User: What are the two sequences?

Advisor: The target is a DRBM domain-containing protein from Agaricomycetes, possibly just one domain of it: MSQPSGYKMELNNYLQIRFRSTASLSWVYERVGPDHALQWTAIAYINNIEYGRGTNSQKGAAAEIAAYQTLVALSTSTS

The starting binder is an antibody Fv: VH: EVQLVESGGGLVKPGGSLKLSCAASGFTFSSYWMSWVRQTPEKRLEWVAMIKQDGSEKYYPDSVKGRFTISRDNAKNTLYLQMSSLRSEDTAMYYCARNLDGFGFDYWGQGTLVTVSS VL: DIQMTQSPASQSASLGESVTITCLASQTVFFFLAWYQQKPGKSPQLLIYARDLLEDGVPSRFSGSGSGTKFSFKISSLQAEDFVSYYCQQNFQNRATFGGGTKLEIK

A model of the two together, with the target as the first chain:
């Protein structure tokens, strides 16, 4: 584990410390739109259930948006 | 046993400078981010500096940015805090702390007292 | 920076009772929330990290809970040694901030 520098790293660190593994997390990336306005959509799954998605012209930034939504979903779960 | 021992505290006038040291033992110092955290006379806790394992990244709150510099010597297992342009509000007990990978501070020293007074 | 508002500032209770301390964050810190105990004359000691995980050696009567911006710390079956001070701390994005503290006093 490492001190986090982004939402994706913070998500990985949490899964590692809580479950001692990040194996439940998987990523899908899709390219959408015309060549001059190409976008990336990143989708984060926990145990094959969608937890977050993000869209951005940069693949890494799309993943950060998806990771943020995933952190929100995990942090708002009850008990 | 993880041990963190701070030194270098004392009485200093406003505008002055002071360098704190923290001797670390009982763990692989170069594998951990390290921090300085202070406690004011009012018992308020305030993080004041954080440094990456290799010293390449350093973080400060706005209250001390530009006045405090954190550094480390991994060969000597020692953490440092260079303080300058000291103000009365910098009066506090200064603790050396080991980072738990973004989850807080799992080991703290006993502290060294810094008093900034005319 | 993220402000942490801790309440109450002080609390009186009797042995064997339960108490709950609350921290509010000015924005989401997700589960990146820690709780510390500080005995008089001593440095803080980590009790709980990642919202609800107990540090090794911490008794099970201590627990943490919450979500996003609102967090609770509970001590069940208060022991004499528990009447000391407690602090919350968020550690999201490498910019730690602490709550103002709660002093727990025996009735």
């Amino acid at each position: 584990m490492s001190q986090p520098s982004g939402y994706k790293m913070e998500l990985n660190n949490y899964l590692q410390i809580r479950f001692r593994s990040t194996a439940s997390l998987s990523w899908v990336y899709e390219r959408v739109g015309p060549d001059h306005a190409l976008q990336w959509t990143a989708i984060a799954y926990i145990n094959n259930i969608e937890y977050g998605r993000g869209t951005n012209s940069q693949k890494g930034a799309a993943a950060e948006i998806a990771a943020y939504q995933t952190l929100v979903a995990l942090s708002t779960s009850t008990s | 046993e993880v041990q963190l021992v701070e030194s270098g505290g004392g009485l200093v006038k406003p505008g002055g400078s002071l360098k704190l040291s923290c001797a670390a033992s009982g763990f692989t110092f170069s594998s951990y981010w390290m921090s300085w955290v202070r406690q004011t006379p009012e018992k308020r806790l305030e993080w004041v500096a954080m440094i990456k394992q290799d010293g390449s990244e350093k973080y400060y709150p706005d209250s001390v940015k530009g006045r405090f510099t954190i550094s480390r010597d991994n060969a000597k297992n020692t953490l440092y805090l260079q303080m300058s342009s000291l103000r009365s509000e910098d009066t506090a007990m200064y603790y050396c702390a080991r980072n738990l990978d973004g989850f807080g501070f799992d080991y703290w020293g006993q502290g060294t007292l810094v008093t900034v007074s005319s | 920076d993220i402000q942490m508002t801790q309440s109450p500032a002080s609390q009186s209770a009797s042995l064997g009772e339960s108490v709950t301390i609350t921290c509010l964050a000015s924005q989401t810190v997700f589960f990146f929330l820690a709780w510390y105990q500080q005995k008089p004359g001593k440095s803080p000691q980590l009790l709980i990290y990642a919202r609800d995980l107990l540090e090794d050696g911490v008794p099970s009567r201590f627990s943490g809970s919450g979500s996003g911006t609102k967090f609770s710390f509970k001590i069940s079956s208060l022991q004499a040694e528990d009447f000391v001070s407690y602090y919350c701390q968020q550690n999201f994005q490498n910019r730690a901030t602490f709550g103002g503290g709660t002093k727990l006093e025996i009735k």

User: And the site?

Advisor: It is mostly helical, spanning Y7 to R18 and Y68 to S75. Binder residues carry H: or L: for the heavy or light chain, target residues have no prefix, and numbering is sequential along each chain. All structures and outcomes here are computed predictions, plausible but unverified. Each trial modifies the best design so far, the incumbent.

User: Tell me plainly whether L:F31D with L:D52Q helps or harms binding.

Advisor: It harms predicted binding greatly. In CDR-L1, L:F31 lies against Y14, L71, L74 and S75, while L:D52 in CDR-L2 forms a salt bridge with R18. The variant has no reliable placement, plausibly because it puts charge against a greasy patch and removes the charge R18 pairs with.

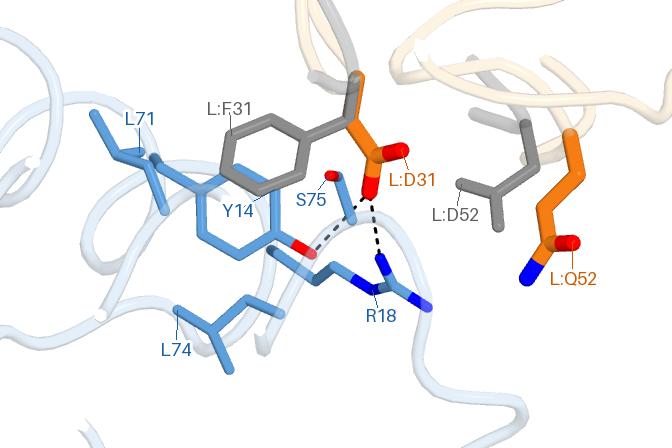
L:F31D and L:D52Q near Y14, R18 and L74, with old side chains gray, new ones orange and target residues blue. Throughout, dashed lines are the polar contacts of just the one model drawn; the text goes by what most predictions agree on, which may be fewer bonds.

User: Does combining H:D101N, L:F31I and L:F32Y enhance binding?

Advisor: No, predicted binding falls. In the incumbent, H:D101 touches M1 and L:F32 rests on E10 and L71. Reshaping neighbouring rings may spoil the fit, but the variant's position is too uncertain to tell.

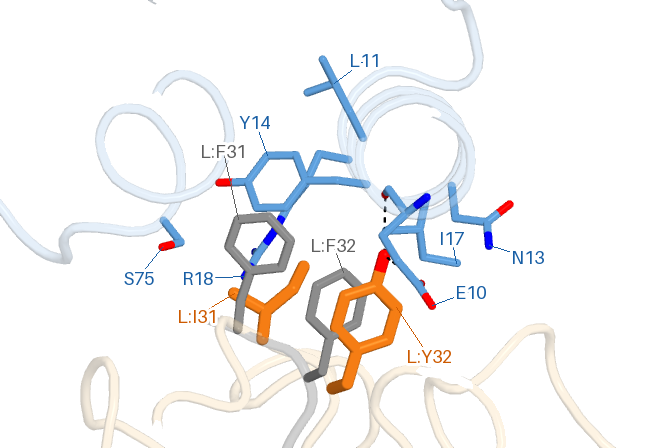
L:F31I and L:F32Y near E10, Y14 and S75.

User: Does the H:N99H, L:Y49W variant hold on more tightly?

Advisor: Seemingly not; its modelled grip loosens. H:N99 only grazes Q3, while the framework residue L:Y49 leans on I17. Tryptophan may fit there less well, though no dependable pose emerges to show it.

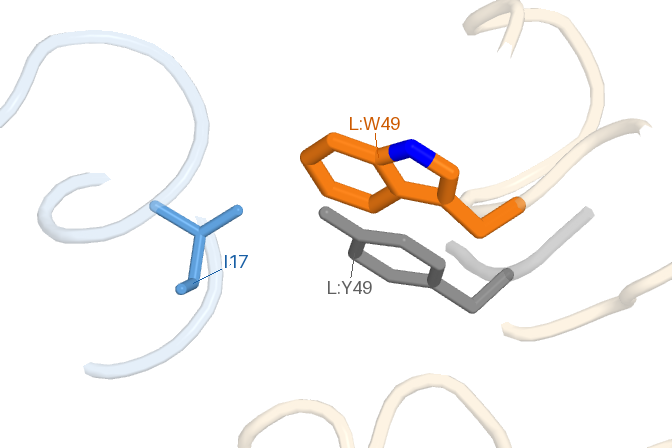
L:Y49W beside I17.

User: In which direction do H:G102D, L:R51H and L:N91Q push binding?

Advisor: Upward, by prediction, making this the incumbent. In CDR-H3, a backbone hydrogen bond from H:G102 to Q3 gives way to an aspartate bonding with N13, despite the like charge of E10 nearby. L:H51 loses arginine's bond to the S75 backbone and brushes Y14 and R18. Position L:91 makes no lasting contact either way.

Elsewhere, L:S67 bonds to the S75 backbone, L:F32 gains Y14 and L:F31 loses L71. Less positive charge near R18 may help, but no mutation is isolated.

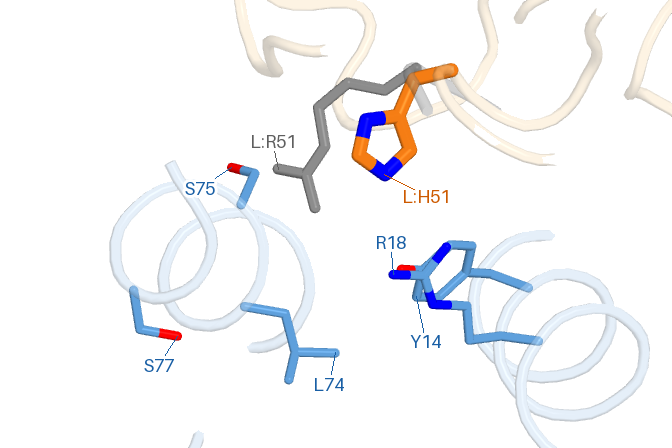
L:R51H near Y14, R18 and S75.

User: How would you characterise the impact of H:W33T with L:Q93L on the bound state?

Advisor: It is predicted to be stabilised, and both mutations carry forward. Neither residue at H:33 steadily contacts the target in this comparison. In CDR-L3, leucine gives up glutamine's hydrogen bonds to the S5 backbone and E10, keeps its own backbone bond to E10, and nestles against G6 as well as Y7. H:D102 also settles against E10. Nonpolar packing may be worth more here than the lost bonds.

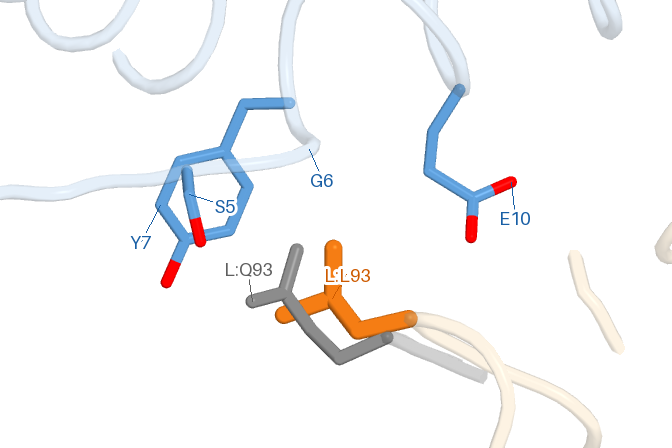
L:Q93L near S5, G6, Y7 and E10.

User: Say we engineer in L:F31L and L:F92L. Gain, loss, or no real change?

Advisor: No real change is predicted, so the incumbent stays. L:L31 still covers Y14, L74 and S75, suggesting that an aromatic ring is not essential there. L:L92 loses phenylalanine's hold on Y7 and only skims E10, but L:F30 picks up Y7 and L:F32 reaches L71, perhaps compensating.

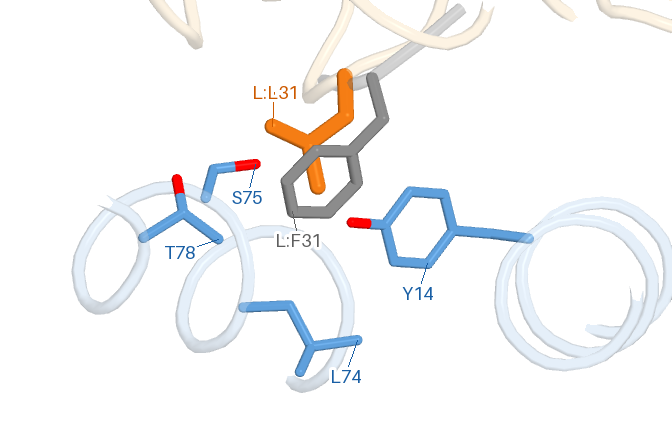
L:F31L near Y14, L74 and S75.

User: Does L:L53N with L:L54R help or harm?

Advisor: It harms predicted binding severely. L:L53 lies along R18, whereas asparagine merely brushes I17. Position L:54 makes no sustained contact before or after. Arginine's hydrocarbon stem probably suits a nonpolar neighbour, although the added positive charge could also matter.

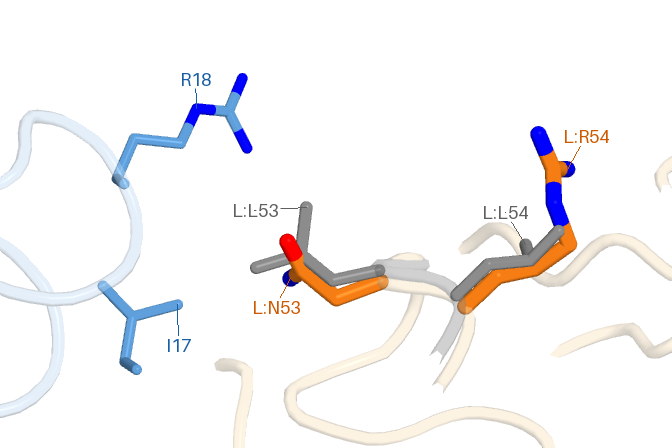
L:L53N and L:L54R near I17 and R18.

User: Do L:T28E, L:F32V and L:D52I enhance binding?

Advisor: No, predicted binding drops sharply, with no trustworthy pose. L:T28 hardly reaches Y68, so likelier causes are losing the L:F32 ring against E10 and Y14, and the L:D52 charge opposite R18.

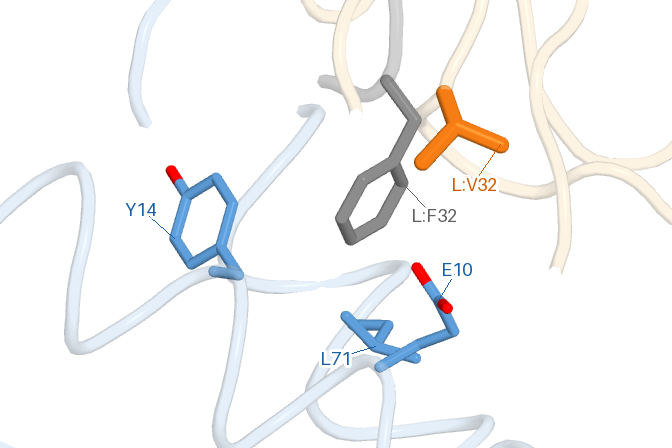
L:F32V near E10, Y14 and L71.

User: Does the L:H51R, L:L53N, L:L93N variant hold on more tightly?

Advisor: Seemingly not; its modelled grip is far looser and its placement uncertain. The incumbent's L:H51 hydrogen-bonds to R18, which a restored arginine could repel. The leucines against R18 and against G6 and Y7 also turn polar, probably costing packing.

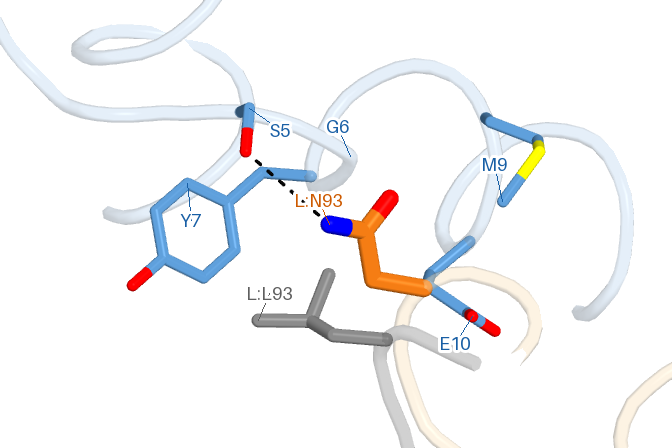
L:L93N near G6, Y7 and E10.

User: Which way do L:F32L and L:Y49D push binding?

Advisor: Steeply downward in the prediction, which finds no convincing pose. The rings against E10, Y14 and I17 are gone, and aspartate is presumably a poor partner for the hydrophobic I17.

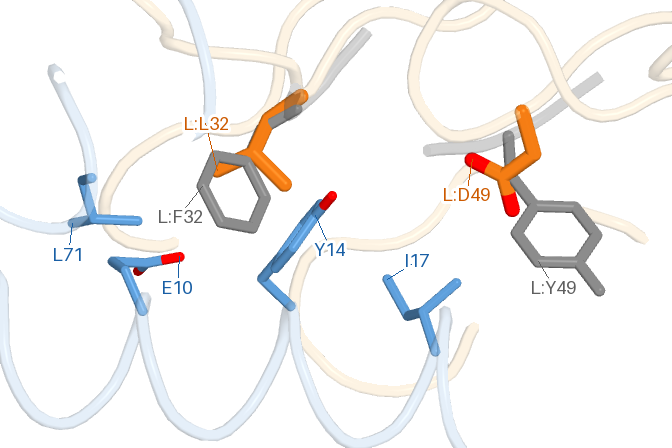
L:F32L and L:Y49D near E10, Y14 and I17.

User: What is the impact of L:F31I with L:Y49E on the bound state?

Advisor: It is predicted to be strongly destabilised, leaving the pose unresolved. Glutamate again offers I17 a charge in place of a ring. Isoleucine, branching closer to the backbone, may also cover Y14 and L74 less well than phenylalanine or leucine.

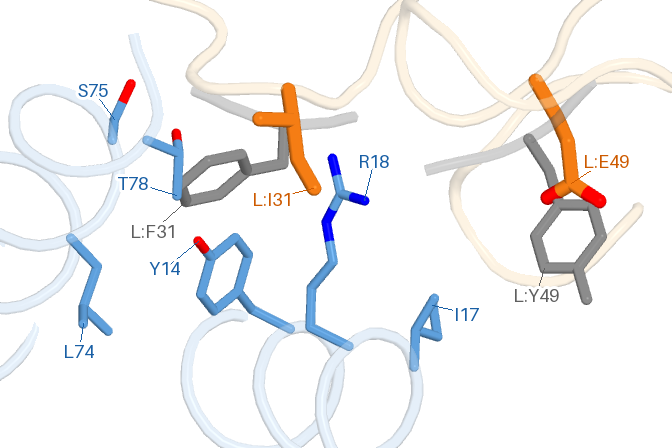
L:F31I and L:Y49E near Y14, I17 and L74.

User: Say we introduce L:L53D and L:L93T. Gain, loss, or no real change?

Advisor: A large predicted loss, with no credible placement. Aspartate could in principle pair with R18, but like asparagine it lacks leucine's greasy surface. Threonine may be too short to cover G6 and Y7.

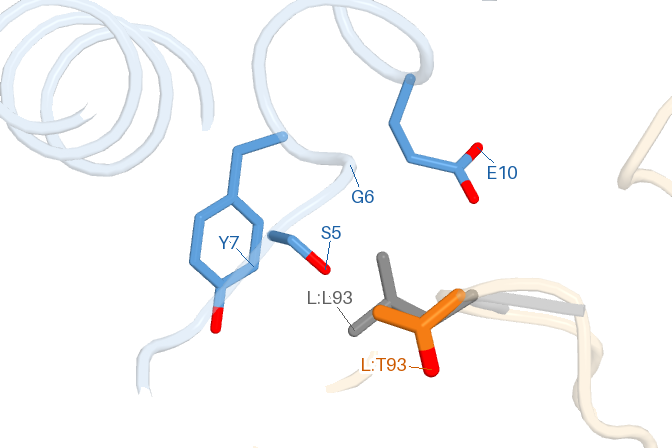
L:L93T near G6, Y7 and E10.

User: Do H:D102N, H:F103L and L:T28I together help or harm?

Advisor: They harm predicted binding badly. H:N102 removes the like-charge pairing with E10 but loses the N13 hydrogen bond, only skimming M9, E10 and N13. H:F103 spans N13, Y14 and I17, while leucine keeps just I17. L:I28 stays marginal, and L:F32 gains L71. Thinner CDR-H3 coverage of the helix is the likely cost.

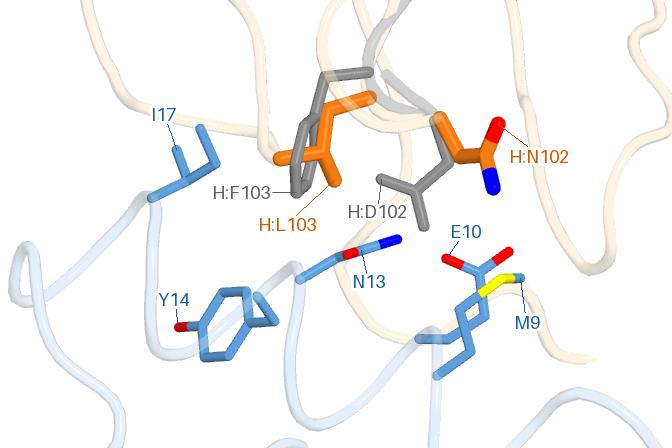
H:D102N and H:F103L near E10, N13, Y14 and I17.

User: Does L:N94S with L:R95K enhance binding?

Advisor: Yes, predicted binding improves, and this becomes the incumbent. Position L:94 grazes M9 and E10 before and after, and L:95 never steadily touches the target. The bond from H:D102 to N13 and the contact of L:F32 with Y14 both disappear, so the contacts do not explain the gain.

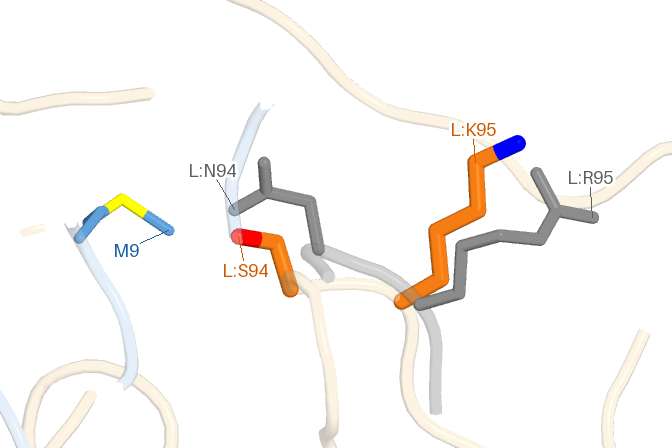
L:N94S and L:R95K near M9.

User: Does the H:L100I, L:Q91Y, L:S94V variant hold on more tightly?

Advisor: Seemingly not; its modelled grip loosens greatly. H:L100 presses on I17, but isoleucine loses that contact. L:Y91, like glutamine, only brushes E10, and L:V94 loses serine's light touch on M9 and E10. H:D102 leaves E10, while H:D101 gains I17 and L:F32 gains Y14 and L71. The rearranged loops may fit less well overall.

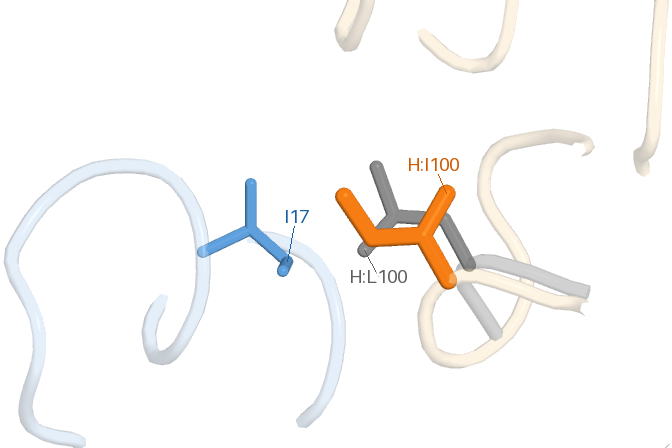
H:L100I beside I17.

User: In which direction do L:F31S and L:D52A push binding?

Advisor: Far downward, as predicted, with no reliable pose. Serine is probably too small to cover Y14, L74 and S75, and alanine cannot form the salt bridge with R18.

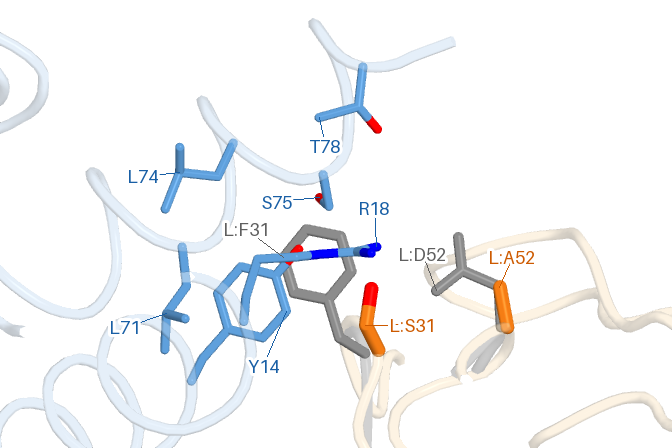
L:F31S and L:D52A, laid onto the incumbent's pose, near Y14, R18, L74 and S75.

User: Which design is best overall?

Advisor: The one carrying H:W33T, H:G102D, L:R51H, L:N91Q, L:Q93L, L:N94S and L:R95K. Its interface is confidently modelled and its predicted binding is far better than the start's: VH: EVQLVESGGGLVKPGGSLKLSCAASGFTFSSYTMSWVRQTPEKRLEWVAMIKQDGSEKYYPDSVKGRFTISRDNAKNTLYLQMSSLRSEDTAMYYCARNLDDFGFDYWGQGTLVTVSS VL: DIQMTQSPASQSASLGESVTITCLASQTVFFFLAWYQQKPGKSPQLLIYAHDLLEDGVPSRFSGSGSGTKFSFKISSLQAEDFVSYYCQQQFLSKATFGGGTKLEIK

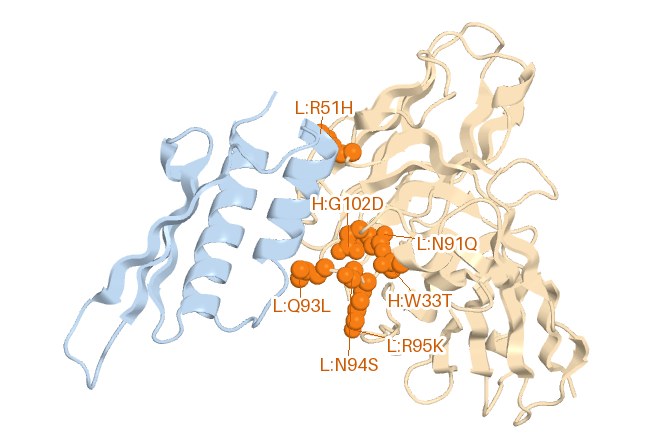
The final complex, with the target pale blue, the binder pale orange and side chains that differ from the start as orange spheres.

User: So what does this target want from a binder?

Advisor: The predictions favor broad nonpolar coverage of its helices. That means H:F103 across N13, Y14 and I17, with H:L100 and L:Y49 also on I17. It also means L:F30 on Y68, L71 and V72, L:F31 on Y14, L74 and S75, L:F32 and L:F92 at E10, and L:L93 on G6 and Y7. Leucine appears tolerable at L:31 and L:92 together.

Around R18, they favor an acid at L:52, histidine at L:51 and leucine at L:53. L:S67 bonds to the S75 backbone, and H:D102 is accommodated despite neighbouring E10.

They disfavor removing the L:52 charge, replacing L:F32, L:Y49 or H:F103, and putting short polar or acidic side chains at L:31, L:53 or L:93. Every trial combines mutations, so these preferences for individual positions remain inferences.